A nanobody against a Rhodocyclales STAS/SEC14 domain protein

The target was a STAS/SEC14 domain-containing protein from Rhodocyclales, and the sequence used may represent a single domain of it. The site was a helical stretch and the loops beside it. All structures and binding effects described here were computed, and none were measured.

Target sequence: MSYEIIWEPRGVVKRYFGHVTSADMVQSVTDVEGNPRFDDLRYVINDFLAIDDISSSQKDVDDISVLDKGASFTNPQIRIAVVTISPDVTALATAYAESSMNAYPTKIFASLSEARSWLDAPEQA

Starting nanobody sequence: QVQLVESGGGLVQAGDSLRVSCAGSGFTFSTALLGWFRQAPGKEREFVASIDSDGNTAYADSVRGRFTISRDNAESMMYLQMNSLKPEDTAVYYCAARVPDPRRPEEGYYNVYWGQGTQVTVSS

Predicted structure:
Amino acid sequence: MSYEIIWEPRGVVKRYFGHVTSADMVQSVTDVEGNPRFDDLRYVINDFLAIDDISSSQKDVDDISVLDKGASFTNPQIRIAVVTISPDVTALATAYAESSMNAYPTKIFASLSEARSWLDAPEQA
Amino acid sequence: QVQLVESGGGLVQAGDSLRVSCAGSGFTFSTALLGWFRQAPGKEREFVASIDSDGNTAYADSVRGRFTISRDNAESMMYLQMNSLKPEDTAVYYCAARVPDPRRPEEGYYNVYWGQGTQVTVSS
């Protein structure tokens, strides 16, 4: 498993590490969207700072965009932060933001602290 | 009150076409993100298609190329044209609307409403 999910009172942090695959990306989305706490979420932080590499593709972006479109009928109140210094992750996150502009607002940050400032989501509950 | 009412379901044979309709009332139809979902017996409800206020569409992979979502804002109607139907398309089809929350005018606040569903059965 190349990610862990850390639940917070109003959000979730997905911390990715090592080699991140297409299956990991899709599974991380379904883990959160299938959880009973999903209806109460207001943000998702995708933290890619500890990865070695990523093998996701435009098809994965498209698949995740469809999942998020559907999920926005269950919870329309989520903002997505992507935390990365990887050009590959930045390209995928940009493609996601453009293909799913009506589902969830998405922004890319170089640090977790910048992401939390945008989300108004300090670490403590 | 907000209402969504589906119609047009029925029994058809594999390979047939069918169009289901959704009539909306009690909200500003033109501002809503509209969608179709379906639920087969013993399965979770799954996303089928959506169409936003600008007419941009999204489709689940299982229906892409066979189904077409559309909206008629003047008549407050949404449609799902289903072509090349398969037995696995058998489900109750629900319309849904994600509507801006008038009490929270800032962006990103919505209410979601669901219809009662219409049965589509595809026999082989």
């Amino acid at each position: 498993m190349s990610y862990e999910i850390i639940w917070e009172p109003r959000g979730v942090v997905k911390r990715y590490f090592g080699h991140v695959t297409s299956a990991d990306m899709v599974q991380s989305v379904t883990d959160v969207e299938g959880n009973p706490r999903f209806d109460d979420l207001r943000y998702v932080i995708n933290d890619f700072l500890a990865i070695d590499d990523i093998s996701s593709s435009q098809k994965d972006v498209d698949d995740i965009s469809v999942l998020d479109k559907g999920a926005s009928f269950t919870n329309p109140q989520i903002r997505i932060a992507v935390v990365t210094i990887s050009p590959d992750v930045t390209a995928l996150a940009t493609a996601y933001a453009e293909s799913s502009m009506n589902a969830y607002p998405t922004k890319i940050f170089a640090s977790l602290s910048e992401a939390r400032s945008w989300l108004d989501a300090p670490e403590q509950a | 009150q907000v209402q969504l009412v589906e119609s047009g379901g029925g029994l058809v044979q594999a390979g047939d076409s069918l169009r289901v309709s959704c009539a909306g009332s009690g909200f500003t139809f033109s501002t809503a993100l509209l969608g179709w979902f379906r639920q087969a017996p013993g399965k979770e409800r799954e996303f089928v298609a959506s169409i936003d206020s600008d007419g941009n569409t999204a489709y689940a992979d299982s229906v892409r190329g066979r189904f077409t979502i559309s909206r008629d804002n003047a008549e407050s109607m949404m449609y799902l044209q289903m072509n090349s139907l398969k037995p696995e398309d058998t489900a109750v089809y629900y319309c849904a609307a994600r509507v801006p929350d008038p009490r929270r005018p800032e962006e990103g606040y919505y209410n979601v409403y669901w219809g009662q569903g219409t049965q589509v059965t595809v026999s082989s």

Numbering runs sequentially along each chain and follows no antibody scheme. In the starting model, the target's Phe73 lay against the binder's Leu33, Phe37, Ser50, Ala96, Val112 and Trp114. The binder's Phe47 covered the target's Val66 and Gly70, while CDR3 reached Ser72, Pro76 and Gln77. Each trial modified the best design so far, called the baseline, and was compared with it.

Trial 1 changed the binder's Tyr59 to Ile and Arg98 to Asp. Tyr59, in CDR2, had only grazed the target's Val66. Arg98, in CDR3, had packed against the target's Ser72 and Pro76 and hydrogen-bonded to Ser72 and the Asn102 backbone. The predicted verdict on the pair was sharply reduced binding. No reliable binding mode emerged, and the baseline stood. A short, acidic Asp probably could not replace the reach and hydrogen-bond donors of Arg, although Ile59 may also have contributed.

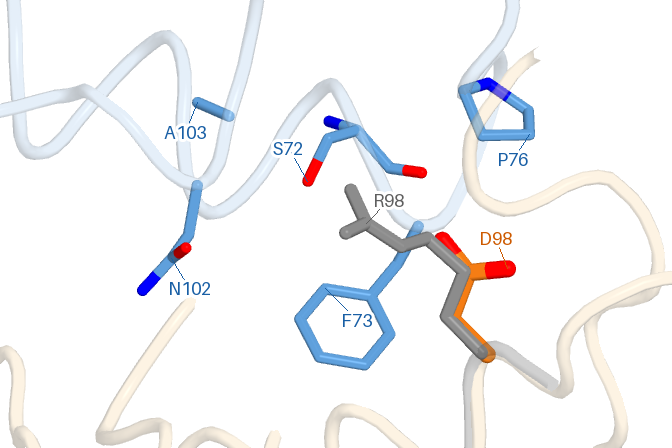
Arg98 to Asp is overlaid on the baseline pose near Ser72, Pro76 and Asn102, with the old side chain gray, the new one orange and target residues blue. The close-ups each come from a single predicted structure, whose polar contacts are dashed; the text follows the consensus of the predictions, so the two can differ.

Trial 2 changed Leu33 to Tyr in CDR1 and Ala96 to Pro in CDR3. Both original residues had rested against the target's Phe73. Looking at these substitutions, the binding prediction was strongly unfavorable. The variant could not be placed with confidence and was dropped. Tyr may have crowded Phe73, or Pro, which lacks a backbone NH, may have disturbed the strand leading into CDR3.

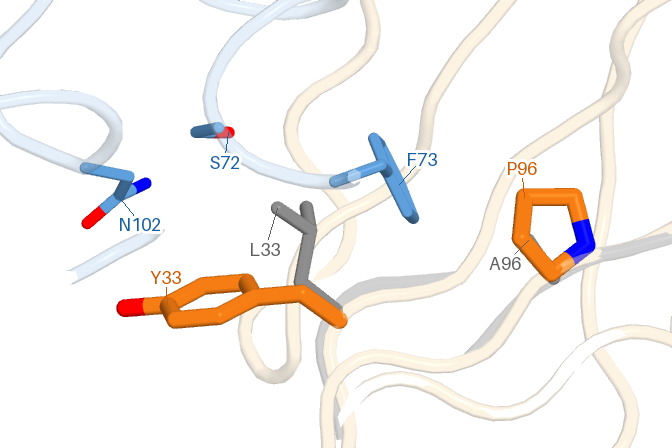
Leu33 to Tyr and Ala96 to Pro are overlaid on the baseline pose near the target's Ser72 and Phe73.

Trial 3 changed Leu33 to Glu and Tyr110 to Phe. Leu33 had touched the target's Phe73, while Tyr110, in CDR3, had packed on Pro76 and hydrogen-bonded through its backbone to Gln77. When it came to this pair, predicted binding got better, and both substitutions entered the baseline. Glu33 still touched Phe73, but also lay against the target's Lys69 and formed a salt bridge with it. The binder's Phe47 and Ser50 gained contact with that lysine too. Phe110 repeated the contacts of Tyr, so the new charge pair seemed the likelier cause, though it was not tested alone.

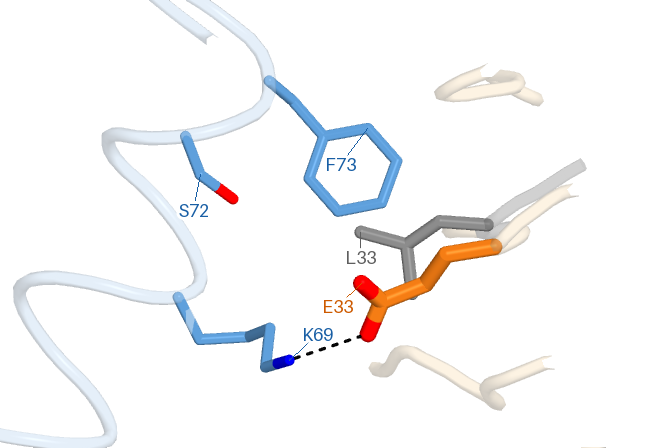
Leu33 to Glu is shown with the target's Lys69, Ser72 and Phe73.

Trial 4 changed Asp52 to Tyr and Tyr109 to Thr. Asp52, in CDR2, had brushed the target's Ser100, and Tyr109, in CDR3, had leaned on Gln77. The computed verdict was much weaker binding, and the baseline was kept. The complex had no dependable geometry from which to read contacts. Losing Asp52 might have unsettled CDR2, since Asp often braces turns, but the effect could not be separated from that of Thr109.

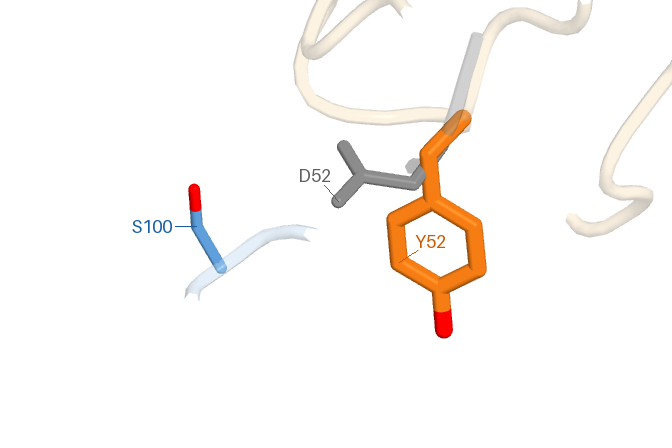
Asp52 to Tyr is shown with the target's Ser100.

Trial 5 paired Asp52 to Tyr with Val112 to Met. Asp52 had made only its slight contact with Ser100, whereas Val112, in CDR3, had sat against the target's Phe73 and Pro76. For this combination, the modelled outcome was very unfavorable. Its placement was uncertain, and it was set aside. Tyr52 was the common suspect with the previous trial, although the longer Met could also have fitted poorly in the space Val had filled.

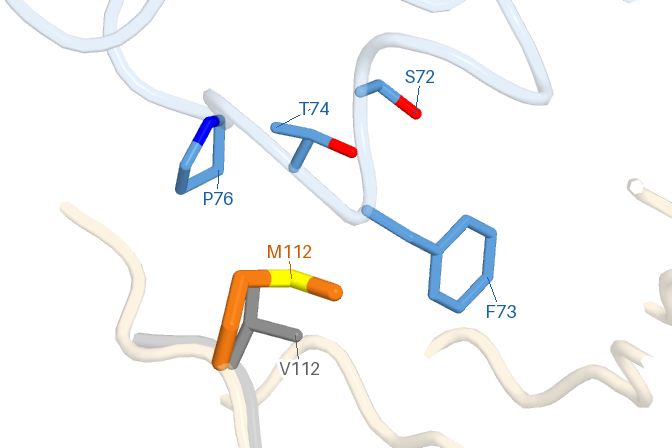
Val112 to Met is overlaid on the baseline pose near the target's Phe73 and Pro76.

Trial 6 changed only Arg98 to Tyr. In the current baseline, Arg98 had packed along the target's Ser72, Phe73 and Pro76 and hydrogen-bonded to the Ala103 backbone. With this substitution, predicted binding got far worse. No convincing complex formed, and Arg stayed. Together with the Asp variant, this suggested a need for a long, flexible, positively charged side chain able to reach the target's oxygen atoms.

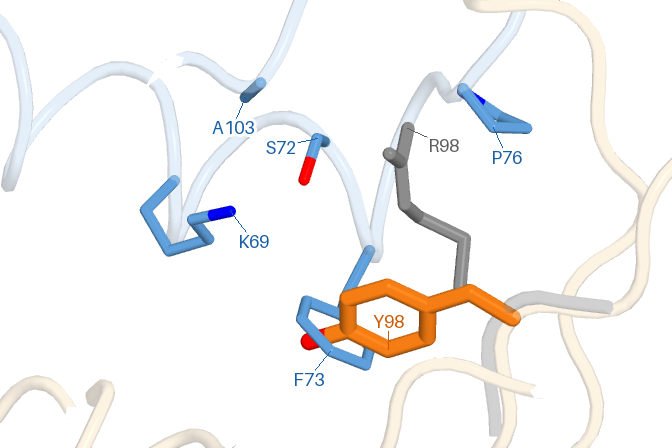
Arg98 to Tyr is overlaid on the baseline pose near the target's Ser72, Phe73, Pro76 and Ala103.

Trial 7 changed Tyr59 to Val, at a position that had skimmed the target's Val66. The verdict was essentially unchanged predicted binding, so the baseline remained. Val made the same marginal contact, suggesting that the ring contributed little. This also made Asp98 a likelier cause of the first trial's loss than Ile59, which resembles Val.

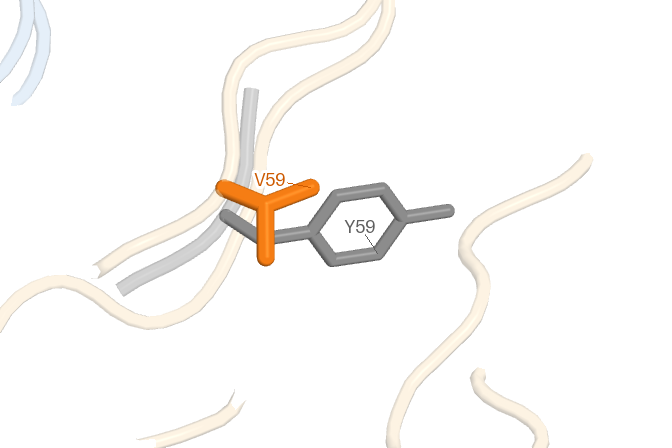
Tyr59 to Val is shown, with no target residue near enough to be drawn.

Trial 8 changed Glu106 to Leu and Phe110 back to Tyr. Glu106, in CDR3, had made no consistent target contact, while Phe110 had packed on Pro76 and bonded through its backbone to Gln77. Looking at the two together, the binding prediction was about neutral, and neither was kept. Leu106 likewise stayed clear of the target, and Tyr110 preserved the contacts of Phe. The hydroxyl apparently mattered little, which pointed further to Glu33 as the source of the earlier gain.

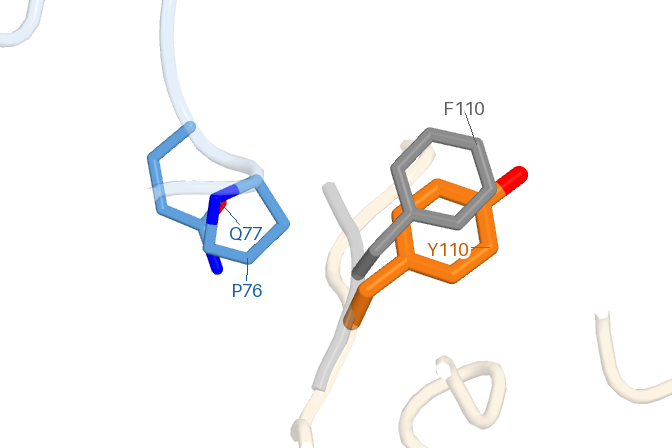
Phe110 to Tyr is shown with the target's Pro76 and Gln77.

Trial 9 changed Glu33 to Ser and Tyr59 to Arg. Glu33 had formed the salt bridge with the target's Lys69 and packed against it and Phe73, while Tyr59 had grazed Val66. Here, binding was predicted to get much worse, and the baseline held. Ser33 scarcely reached Lys69 or Phe73, and Arg59 remained peripheral. The binder's Phe47 also lost its contact with Lys69, and Phe110 its hydrogen bond to Gln77. Removing the charge and length of Glu probably loosened the wider interface, though Arg59 could have played a part.

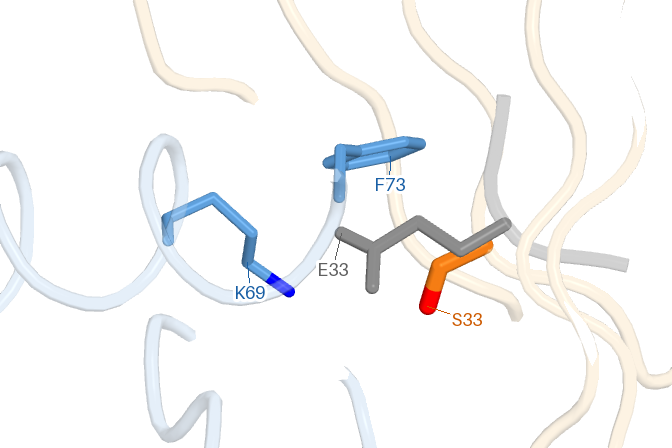
Glu33 to Ser is shown with the target's Lys69 and Phe73.

Trial 10 changed Leu34 to Lys and Gly35 to Asp. Both CDR1 residues had been in faint contact with the target's Phe73. The predicted verdict on this pair was greatly reduced binding. The variant found no well-defined position and was discarded. Residue 34 of this strand usually points into the nanobody core, so Lys may have buried a charge, while Asp would have brought another close to the hydrophobic Phe73 ring.

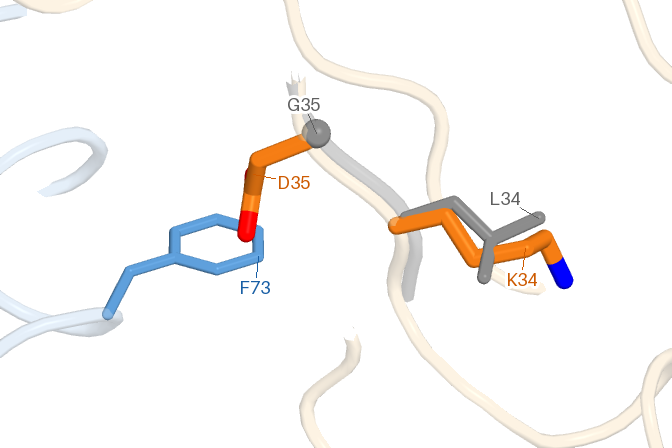
Leu34 to Lys and Gly35 to Asp are overlaid on the baseline pose near the target's Phe73.

Trial 11 changed only Phe110 to Ile. Phe had rested on the target's Pro76, with its backbone hydrogen-bonded to Gln77. For this substitution, the computed effect on binding was favorable, and Ile110 joined the baseline. It retained those contacts, and the binder's Arg98 gained a hydrogen bond to the backbone of the target's Ser72. The smaller, beta-branched side chain may have let CDR3 settle better against the helix.

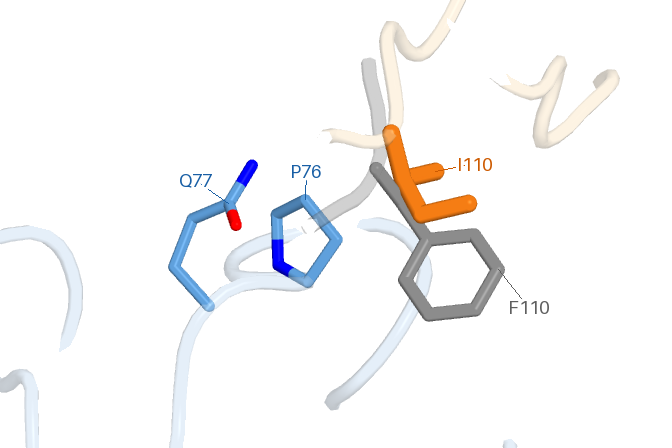
Phe110 to Ile is shown with the target's Pro76 and Gln77.

Trial 12 changed only Gly35 to Pro, where Gly had just reached the target's Phe73. When it came to this substitution, predicted binding fell steeply. The model gave no trustworthy arrangement, and Gly was retained. Pro could have distorted the strand or occupied room that Gly had left for the Phe73 ring.

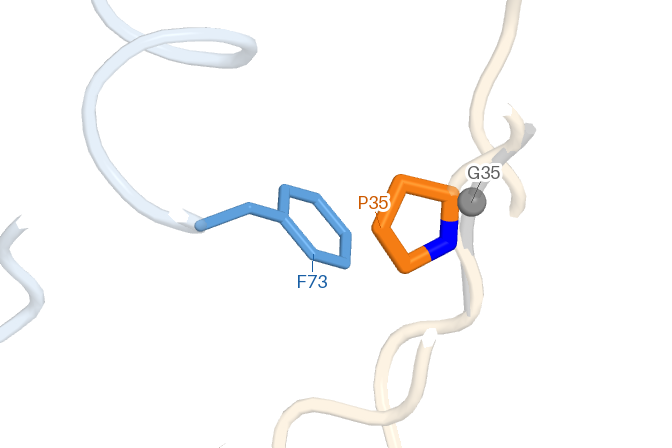
Gly35 to Pro is overlaid on the baseline pose near the target's Phe73.

Trial 13 changed Gly35 to Trp and Ile110 to Leu. Gly35 had bordered the target's Phe73, and Ile110 had packed on Pro76 and made the backbone bond to Gln77. The modelled verdict was far weaker binding. The binding mode was unresolved, and the baseline stood. Crowding by Trp seemed the more plausible cause, since position 110 had accepted several hydrophobic residues, but Leu was not tested separately.

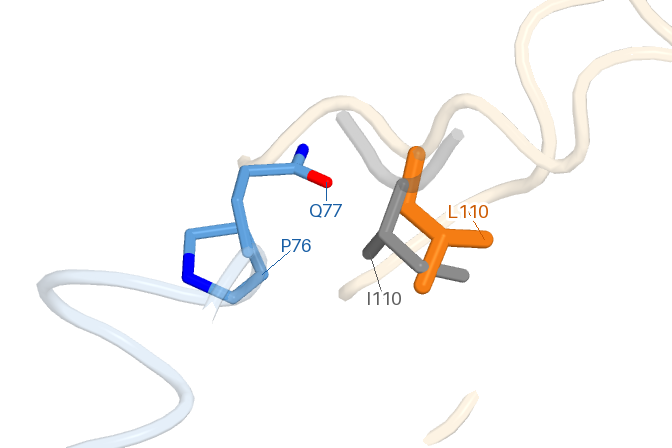
Ile110 to Leu is overlaid on the baseline pose near the target's Pro76 and Gln77.

Trial 14 changed Arg98 to Lys and Tyr109 to Ile. Arg98 had packed on the target's Ser72 and Phe73 and hydrogen-bonded to the Ser72 backbone, while Tyr109 by now only brushed Gln77. Looking at this pair, the binding prediction was favorable, and both were carried forward. Lys98 kept the packing and hydrogen-bonded to Ser72, and Ile109 touched Gln77 just as lightly. Unlike Asp or Tyr, Lys preserved a long, flexible chain with a positive tip. The contacts did not clearly explain the gain, however, and neither substitution could be credited alone.

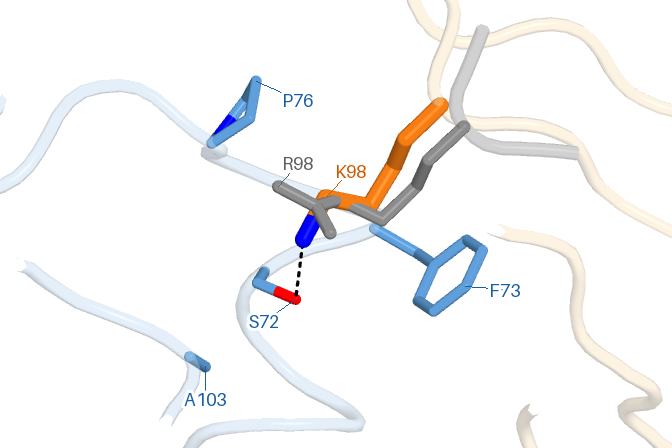
Arg98 to Lys is shown with the target's Ser72, Phe73, Pro76 and Ala103.

Trial 15 changed Gly35 to Ser and Asp52 to Asn. The original residues had lightly touched the target's Phe73 and Ser100, respectively. With these substitutions, predicted binding got much worse. No credible complex was obtained, and neither was adopted. Even a small side chain at position 35 may have obstructed Phe73, or the charge at position 52 may have mattered in a way the contacts did not reveal.

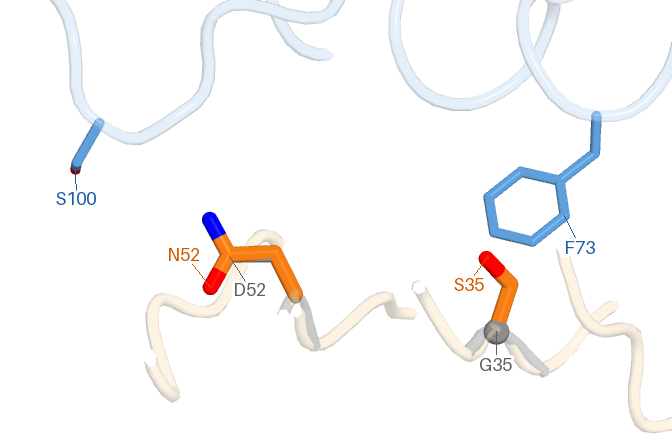
Gly35 to Ser and Asp52 to Asn are shown with the target's Phe73 and Ser100.

The best design overall came from trial 14 and carried Leu33 to Glu, Arg98 to Lys, Tyr109 to Ile and Tyr110 to Ile. It was predicted to bind far better than the starting nanobody, and its interface was modelled with confidence.

Final nanobody sequence: QVQLVESGGGLVQAGDSLRVSCAGSGFTFSTAELGWFRQAPGKEREFVASIDSDGNTAYADSVRGRFTISRDNAESMMYLQMNSLKPEDTAVYYCAAKVPDPRRPEEGIINVYWGQGTQVTVSS

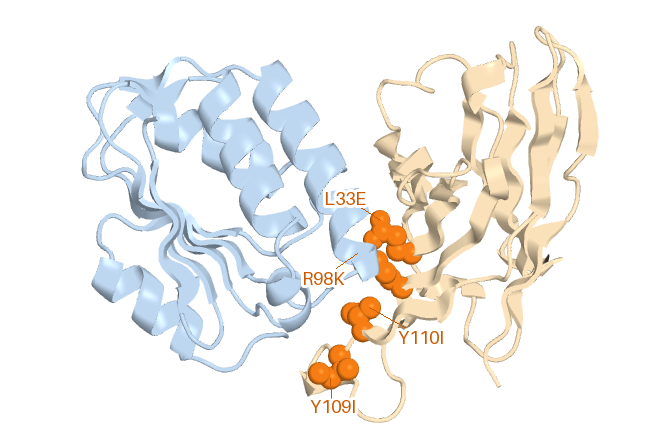
The whole final complex is shown with the target pale blue, the binder pale orange and the side chains that differ from the start as orange spheres.

The predictions favored a mostly hydrophobic cradle for the target's Phe73, formed by the binder's Phe37, Ser50, Ala96, Val112 and Trp114, with Phe47 covering the target's Val66, Lys69 and Gly70. Around it, they favored Glu at binder position 33 to pair with Lys69, a long basic residue at 98 to hydrogen-bond to Ser72, and a hydrophobic residue at 110, with Ile preferred, to rest on Pro76 while its backbone bonded to Gln77. The binder's Asn56 and Ala58 added contacts with the target's Ser100 and Met101. Its Asp61 remained near the target's Asp63, a possible repulsion that was never tested.

Positions 59 and 106 appeared to accept Val and Leu, respectively, without benefit. The predictions argued against an acidic or aromatic residue at 98, and against added bulk or Pro around Phe73. They also favored keeping Gly35 and Asp52, because every variant that replaced either was predicted to bind much worse, although only Gly35 was ever changed on its own.